Engineer: The target is NERD domain-containing protein from Macrococcus, possibly one domain of a longer chain. The binder is a 65-residue minibinder.
Target sequence: MQFIVRIPSQQVYSFMHLKHRYHFNDTNVRDLEKKELGYIHEVIADELIHAHFGNDPCIYLTDLNYIINYTQVQIDSILIIENTLYIFEVKYFNFDLTYNGELYYLANGEALHSLSNQLEKIKKLMRSVFEYKVDVIIVKPFFTNKDQKIYSKHADHYLTMHNYKAFFNSIEKPKFYNQAVAAELI
Starting binder sequence: MKKTKKEKLLEKQEKEEEKYIARFIELAKKIVYGENAEKAREELREALIEFGDNEDKQKYEIKKV

Predicted starting complex, target first:
């Protein structure tokens, strides 16, 4: 697997290295701690993917930023296996979800539109750019909190710490690096 | 209250998973802070493989009950 290690944002990097030496105000500390925890779970997911695919001819890209129709879209990770793009969005939540196959809902019944809209934006973007360059584009949120419950009949639409291995094992072993597609994403 | 065999297996699974998750976070922090990052990456990958294998074993054991 070709993989360039994930680099934290300057804000997160500064917080991680200075939080014991510098006083941050309480609002900033809570926000930065959430960002640090999110970054830690992204690193865990990166190494999990490396553990499964590290000896395979595939390409793993992280922290991709695009501008489409004057809107910035951030993508956590893309795993390129031959002519298939696997796009993972790492989510660490301390709350449960219900998923009906289209929308994610909170326990109070309100739709979590921020998650559903993010995933739809990524799908639409990647299909519009890569429709004729790859055979398949798969977008999955990866919920890394093992204690989070997701009530759904559509567990094949997302990854968890309980189903990721079965999904990765279902992927046929790649035979070549798709350097051309990777060059389009960089 | 008396626990069923299934409830005992689920509790054991939960405790083992907690230990793995704590280990993953510890190793990921070492990677992020650059403290022997390459060694910590190798250890984290090994721990993640063990976690996946243990989840498979536990699913099989629980399914039998």
């Amino acid at each position: 697997m070709q993989f360039i290690v994930r680099i934290p944002s300057q804000q997160v990097y500064s917080f991680m290295h200075l939080k014991h030496r510098y006083h941050f105000n309480d609002t900033n500390v809570r926000d930065l701690e959430k960002k640090e925890l999110g970054y830690i779970h992204e690193v865990i997911a990166d190494e999990l993917i490396h553990a499964h695919f590290g000896n395979d001819p595939c390409i793993y890209l992280t922290d991709l930023n695009y501008i489409i129709n004057y809107t910035q879209v951030q993508i956590d990770s893309i795993l390129i296996i031959e002519n298939t793009l696997y796009i993972f969005e790492v989510k660490y939540f301390n709350f449960d979800l219900t998923y009906n196959g289209e929308l994610y809902y909170l326990a109070n019944g309100e739709a979590l539109h921020s998650l559903s809209n993010q995933l739809e934006k990524i799908k639409k973007l990647m299909r519009s750019v890569f429709e004729y360059k790859v055979d398949v584009i798969i977008v999955k949120p990866f919920f890394t909190n093992k204690d989070q419950k997701i009530y759904s009949k559509h567990a094949d639409h997302y990854l968890t710490m309980h189903n990721y291995k079965a999904f990765f094992n279902s992927i046929e072993k790649p035979k070549f690096y798709n350097q051309a597609v990777a060059a389009e994403l960089i | 209250m008396k626990k069923t065999k299934k409830e005992k297996l689920l509790e054991k699974q939960e405790k083992e998973e907690e230990k793995y998750i704590a280990r993953f976070i510890e190793l990921a922090k070492k990677i992020v802070y650059g403290e022997n990052a390459e060694k910590a990456r190798e250890e984290l990958r090994e721990a993640l493989i063990e976690f996946g294998d243990n989840e498979d074993k536990q699913k099989y054991e629980i399914k039998k009950v």
Where does the binder sit?

Analyst: Two binder helices lie across a mostly helical surface. Binder helix 1 runs past the target's K146 and D147, then over I40, V43 and I44 to M16 and E36. Binder helix 2 follows the target's E47, H50 and A51 to M161, H162, Y164 and K165. So the site has a greasy middle with charged residues around it. Structures and binding outcomes here are all model predictions, and experiments might show something different. The starting design serves as the baseline.

Engineer: Take I to L at position 25 with Y to R at position 33, both on helix 1. Is that a favourable change for binding the target?

Analyst: No, it's predicted to be unfavourable, by a large margin, so the baseline stays. In the baseline, the binder's I25 only grazes the target's I40 and I44. Y33 does more: it packs on M16, hydrogen-bonds to that residue's backbone, and also hydrogen-bonds to K19 and E36. The model can't place the variant reliably, so there are no new contacts to read, and the pair doesn't show which replacement does the harm.

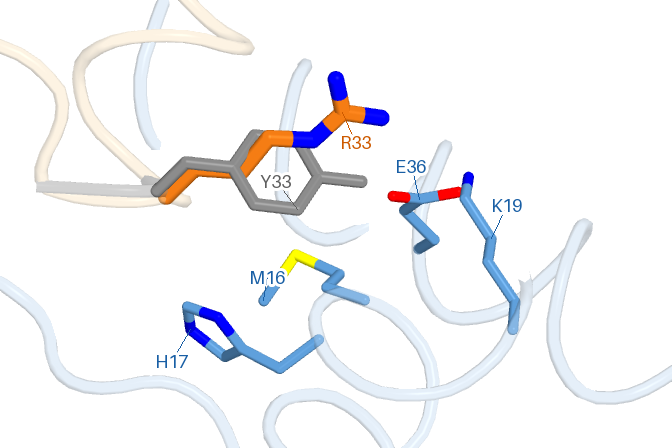
Y to R at position 33, with the old side chain gray, the new one orange, and the target's M16, H17, K19 and E36 blue. Throughout, dashed lines are the polar contacts of just the one model drawn; the discussion ignores those that don't recur across predictions.

Engineer: Next is Y to W at position 33 with L to M at position 44, which is on helix 2. Upgrade or downgrade?

Analyst: A downgrade, and a large one by prediction; the baseline is unchanged. Tryptophan keeps an aromatic ring at 33 but is bulkier than tyrosine and lacks its hydroxyl, which may upset that polar corner near the target's M16, K19 and E36. L44 packs on the target's E47, and methionine is a more flexible greasy side chain. Again the complex isn't predicted with confidence, so the two effects can't be separated.

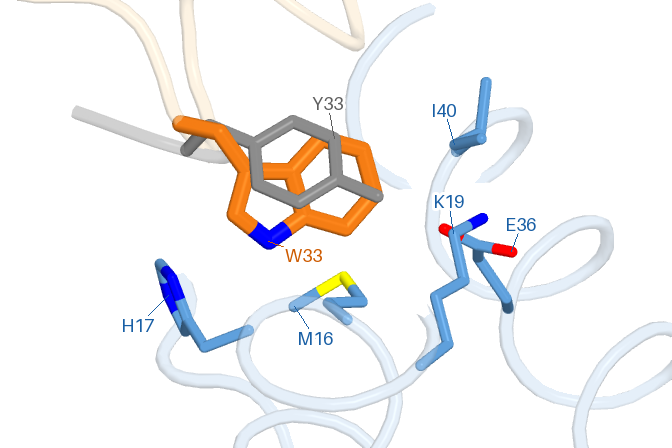
Y to W at position 33, laid onto the earlier design's pose, with the target's M16, H17, K19, E36 and I40.

Engineer: Does I to H at position 25 with R to Q at position 45 leave the binder better or worse than the baseline?

Analyst: Worse, and far worse in the predictions, so nothing is carried forward. The binder's R45, on helix 2, packs on the target's E47, H50 and A51, forms a salt bridge with E47 and hydrogen-bonds to H50. Glutamine is polar but uncharged, so it can't replace that salt bridge, a likely part of the loss. Histidine at 25 also puts a polar ring beside greasy I40 and I44. The variant's own placement remains unclear.

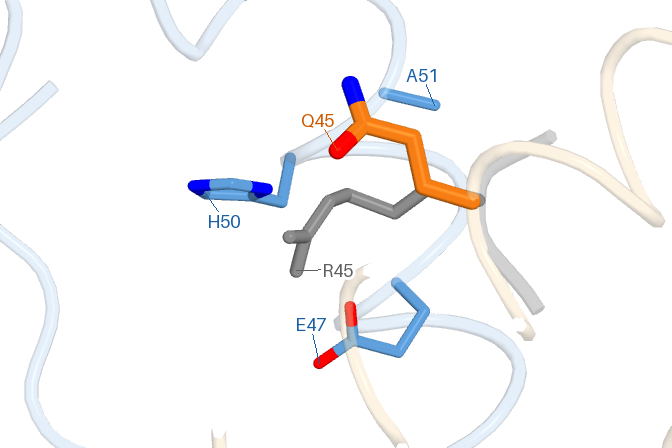
R to Q at position 45, with the target's E47, H50 and A51.

Engineer: Now R to Q at position 45 comes with E to R at position 17, on helix 1. Does this improve binding, or is it a liability?

Analyst: It's a liability, with binding predicted to be far weaker, and the baseline holds. Here the model does show contacts, but in a different pose. The binder's E17 packs on the target's K146 in the baseline; R17 packs on I7 instead. Q45 leaves E47, H50 and A51 for M16 and E36, with a hydrogen bond to E36. Arginine at 17 would bring positive charge towards positive K146, which may help push the binder off its original site.

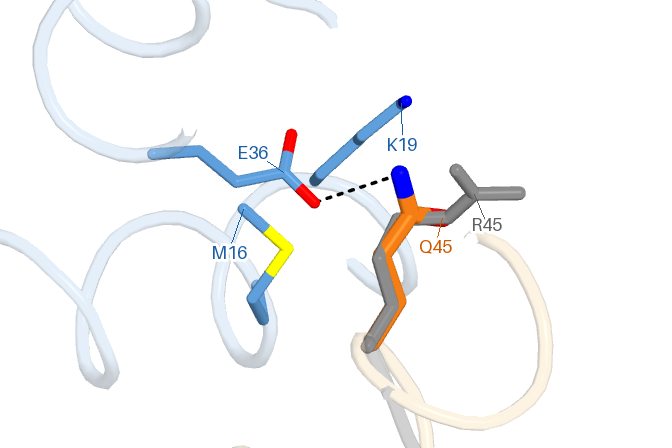
R to Q at position 45, with the old binder laid onto the new pose and the target's M16, K19 and E36.

Engineer: Categorise E to H at position 14 with R to H at position 41: affinity-enhancing, affinity-reducing or affinity-neutral?

Analyst: Affinity-reducing, strongly so by prediction, and the baseline stays. E14, on helix 1, sits near the target's D147, where two negative charges are a poor match. R41, on helix 2, packs on V5 and E47 and forms a salt bridge with E47. Histidine is smaller than arginine and often uncharged, so it is probably a weaker partner for E47. No dependable contacts emerge for either histidine, and the share of each is unknown.

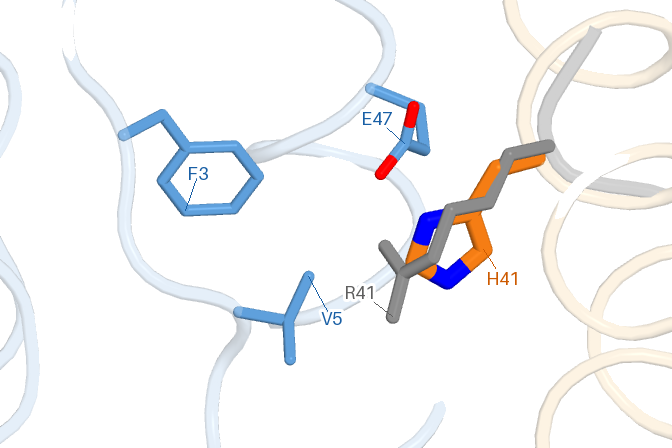
R to H at position 41, laid onto the earlier design's pose, with the target's F3, V5 and E47.

Engineer: Is E to D at position 17 with L to N at position 48 favourable?

Analyst: No, the model rates it unfavourable, far below the baseline, which remains in place. The binder's L48, on helix 2, packs on the target's E47 and on the target's own L48. N48 lands elsewhere, in a shifted pose, against A51 and K165 with a hydrogen bond to Y164. D17 has no lasting contact with the target. Swapping a greasy side chain for a polar one at 48 plausibly weakens the original fit, though D17 may contribute.

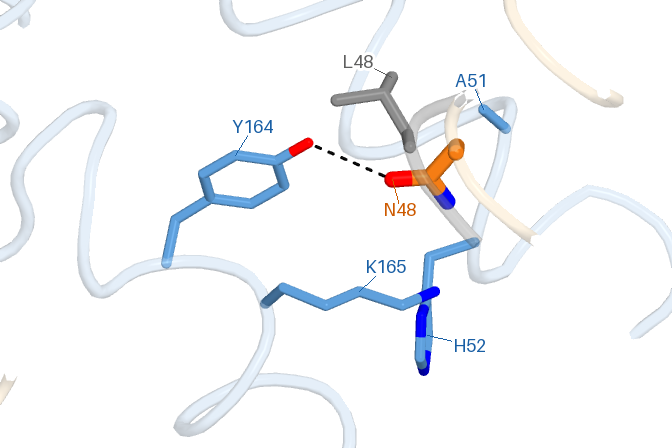
L to N at position 48, with the old binder laid onto the new pose and the target's A51, H52, Y164 and K165.

Engineer: What about E to K at position 14 with E to D at position 18, both on helix 1? Upgrade or downgrade?

Analyst: A predicted upgrade, and both replacements join the baseline. E14 sits near like-charged D147 on the target; K14 forms a salt bridge with D147, although it also lies close to positive K146. E18 has only a slight contact with K146, while D18 forms a salt bridge with it, despite D147 nearby. Better charge pairing with these two neighbours is the likely reason, but the two replacements aren't tested apart.

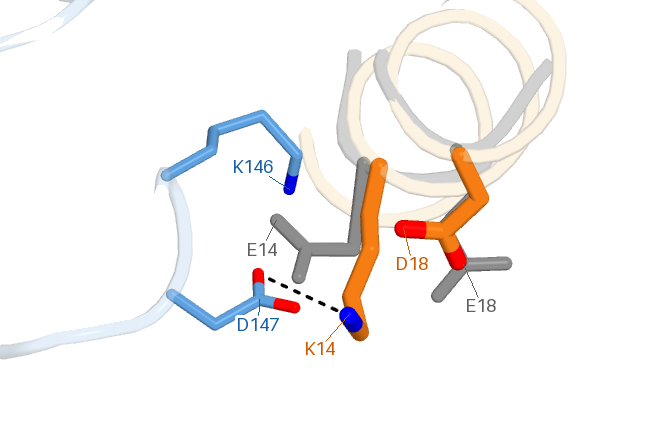
E to K at position 14 and E to D at position 18, with the target's K146 and D147.

Engineer: On that new baseline, is the variant with K to Y at position 29 and Y to R at position 33 better or worse at binding the target?

Analyst: Better, according to the model, so both are carried forward. K29 packs only on the target's I40. Y29 packs on M16, E36 and I40 and hydrogen-bonds to E36. Meanwhile R33 gives up the old tyrosine's contacts with M16 and H17 and lies near like-charged K19. The visible gains are therefore at 29, where an aromatic ring with a hydroxyl can serve both greasy and polar neighbours. Still, the pair is only tested together.

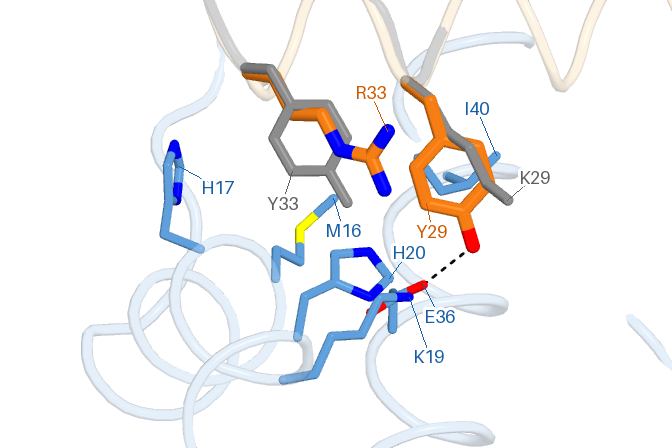
K to Y at position 29 and Y to R at position 33, with the target's M16, H17, K19, H20, E36 and I40.

Engineer: Then I to M at position 25 with E to V at position 55, on helix 2. Improvement or liability?

Analyst: It improves predicted binding, and this variant becomes the baseline. M25 packs properly on the target's I40, where I25 has only a loose touch. V55 packs on H162, replacing E55's hydrogen bond to it. Around them, F24 moves from I44 to M161, A28 loses contacts with I40 and V43, E17 gains a hydrogen bond to H162, and V32 gains packing on V43. Methionine's longer, flexible side chain may reach I40 more easily, but credit can't be divided.

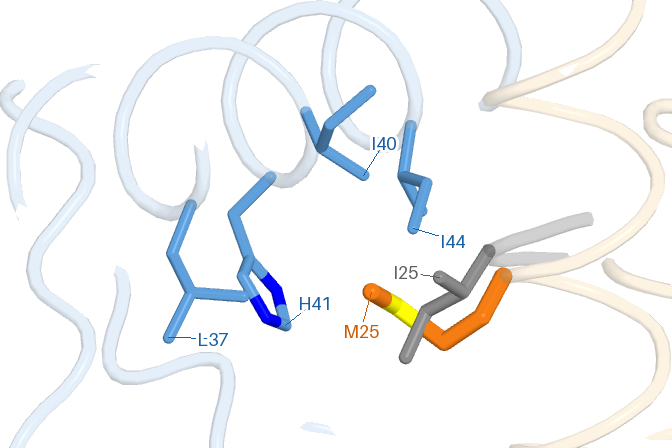
I to M at position 25, with the target's L37, I40, H41 and I44.

Engineer: Categorise D to Q at position 18 with L to A at position 44.

Analyst: Affinity-reducing, with a large predicted drop; the baseline stands. Glutamine has no charge, so it can't keep D18's salt bridge with the target's K146. L44 now packs on I44 and E47, and alanine offers much less greasy surface there. Either loss could matter, but the model finds no trustworthy arrangement for the variant.

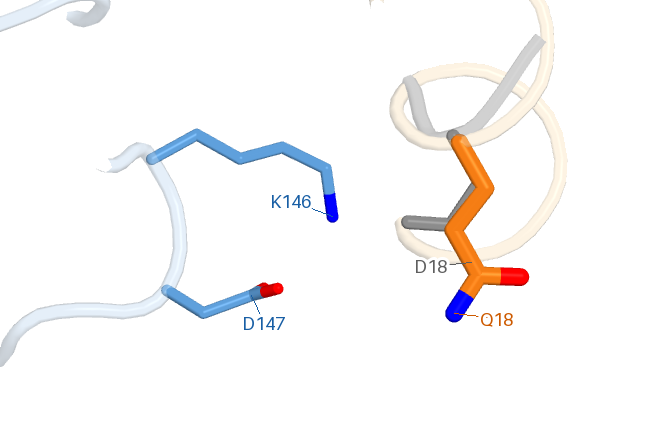
D to Q at position 18, laid onto the earlier design's pose, with the target's K146 and D147.

Engineer: Is L to V at position 44 with L to P at position 48 a favourable change?

Analyst: No, it's predicted to be very unfavourable, and the baseline is kept. The binder's L48 packs on the target's I44, E47 and L48, and its backbone hydrogen-bonds to Y164. Proline tends to disrupt helices, so it may disturb helix 2 itself. Valine at 44 is smaller than leucine, yet still greasy. The failure can't be pinned on one position, as the variant's binding mode is unresolved.

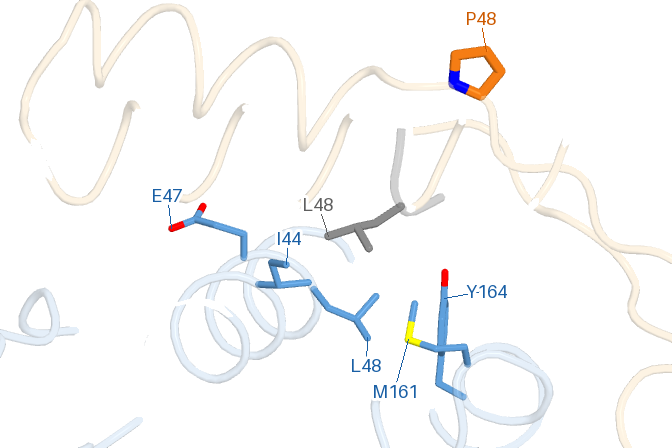
L to P at position 48, laid onto the earlier design's pose, with the target's I44, E47, L48, M161 and Y164.

Engineer: Y to H at position 29 with G to W at position 52, on helix 2: upgrade or downgrade?

Analyst: A steep downgrade in the predictions, leaving the baseline alone. Y29 packs on the target's E36 and I40 and hydrogen-bonds to E36. G52's backbone hydrogen-bonds to Y164. Replacing glycine, which has no side chain, with bulky tryptophan could crowd that close approach. Histidine at 29 may also play a part, but with no reliable pose the contacts can't settle it.

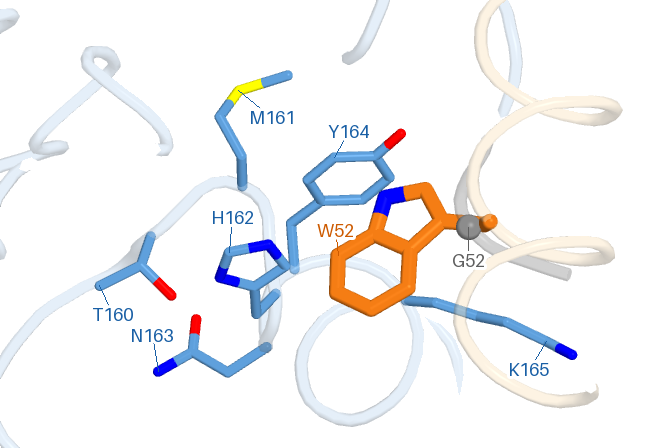
G to W at position 52, laid onto the earlier design's pose, with the target's T160, M161, H162, N163, Y164 and K165.

Engineer: Does I to Y at position 21 with Y to K at position 29 bind better or worse than the baseline?

Analyst: Worse, by a plain but not extreme margin in the model, so neither is adopted. Y21 keeps I21's packing on the target's K146 and adds M161, plus a hydrogen bond to the backbone of T144. K29 keeps I40 but loses both packing and the hydrogen bond with E36. Elsewhere, F24 loses M161 and V32 loses I40 and V43, while R41 gains V5. The lost contacts probably outweigh the new ones, though the pair hides which replacement costs more.

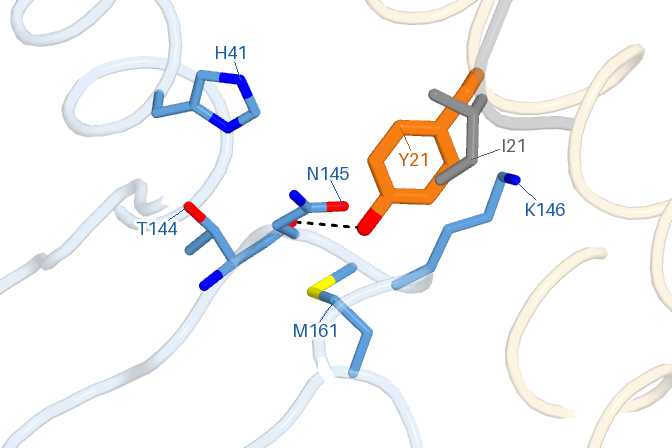
I to Y at position 21, with the target's H41, T144, N145, K146 and M161.

Engineer: Is F to Y at position 24 with L to M at position 48 an improvement or a liability?

Analyst: A liability, with far weaker binding predicted, and the baseline is retained. F24 packs on the target's M161; tyrosine adds a polar hydroxyl to a greasy contact. Methionine keeps position 48 greasy but changes the shape that meets I44, E47 and L48. The prediction doesn't settle on an interface, so the cause stays open.

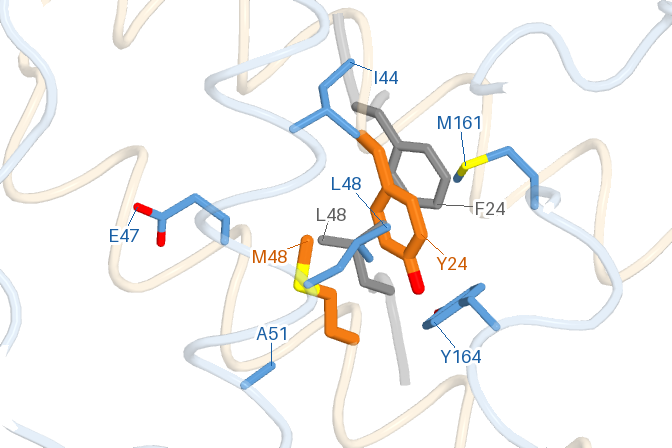
L to M at position 48 and F to Y at position 24, with the target's I44, E47, L48, A51, M161 and Y164.

Engineer: Categorise L to A at position 48 with D to W at position 56.

Analyst: Affinity-reducing, again by a large predicted margin, and the baseline is unchanged. Alanine leaves far less side chain to cover the target's I44, E47 and L48. Tryptophan at 56 removes the negative charge that forms a salt bridge with K165. Both losses are plausible causes, but the variant has no clear pose to test them against.

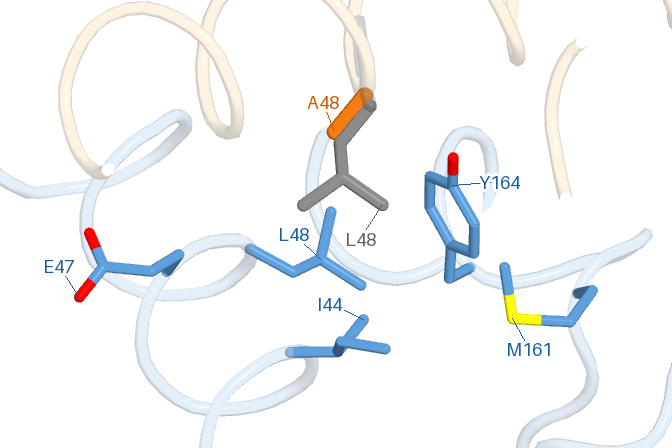
L to A at position 48, laid onto the earlier design's pose, with the target's I44, E47, L48, M161 and Y164.

Engineer: Which design is the overall best, then?

Analyst: The one that brings in M25 and V55 on top of K14, D18, Y29 and R33. It is predicted to bind far better than the starting design.
Final binder sequence: MKKTKKEKLLEKQKKEEDKYIARFMELAYKIVRGENAEKAREELREALIEFGDNVDKQKYEIKKV

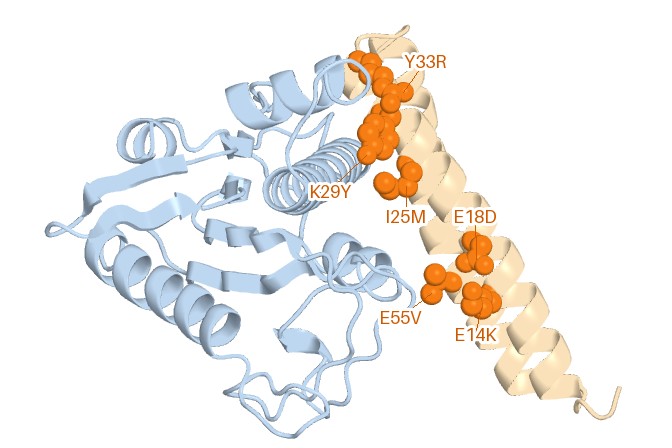
The whole final complex, with the target pale blue, the binder pale orange, and the side chains that differ from the start as orange spheres.

Engineer: What does this target want from a binder?

Analyst: The predictions favor a greasy core with well-matched charges around it. On helix 1, M25, A28, I31 and V32 cover the target's I40, V43 and I44, and F24 meets M161. Y29 suits the spot between I40 and E36; histidine and lysine there both appear in losing pairs. Near K146 and D147, acids at 17 and 18 face the lysine. K14 comes in with a winning pair, though its salt bridge to D147 isn't among the final contacts.

On helix 2, arginines at 41 and 45 pair with E47, and acids at 53 and 56 pair with K165. Leucines at 44 and 48 look worth keeping: every replacement tried at either position sits in a losing pair, even the greasy ones. G52 is best left small beside Y164, and V55 suits H162.

What to avoid is removing charges that already have partners, or shrinking or reshaping the leucine contacts. Position 33 calls for caution: arginine is in one losing pair and one winning pair, so its effect seems to depend on the surrounding design. Since all these replacements come in pairs, the advice about single positions remains tentative.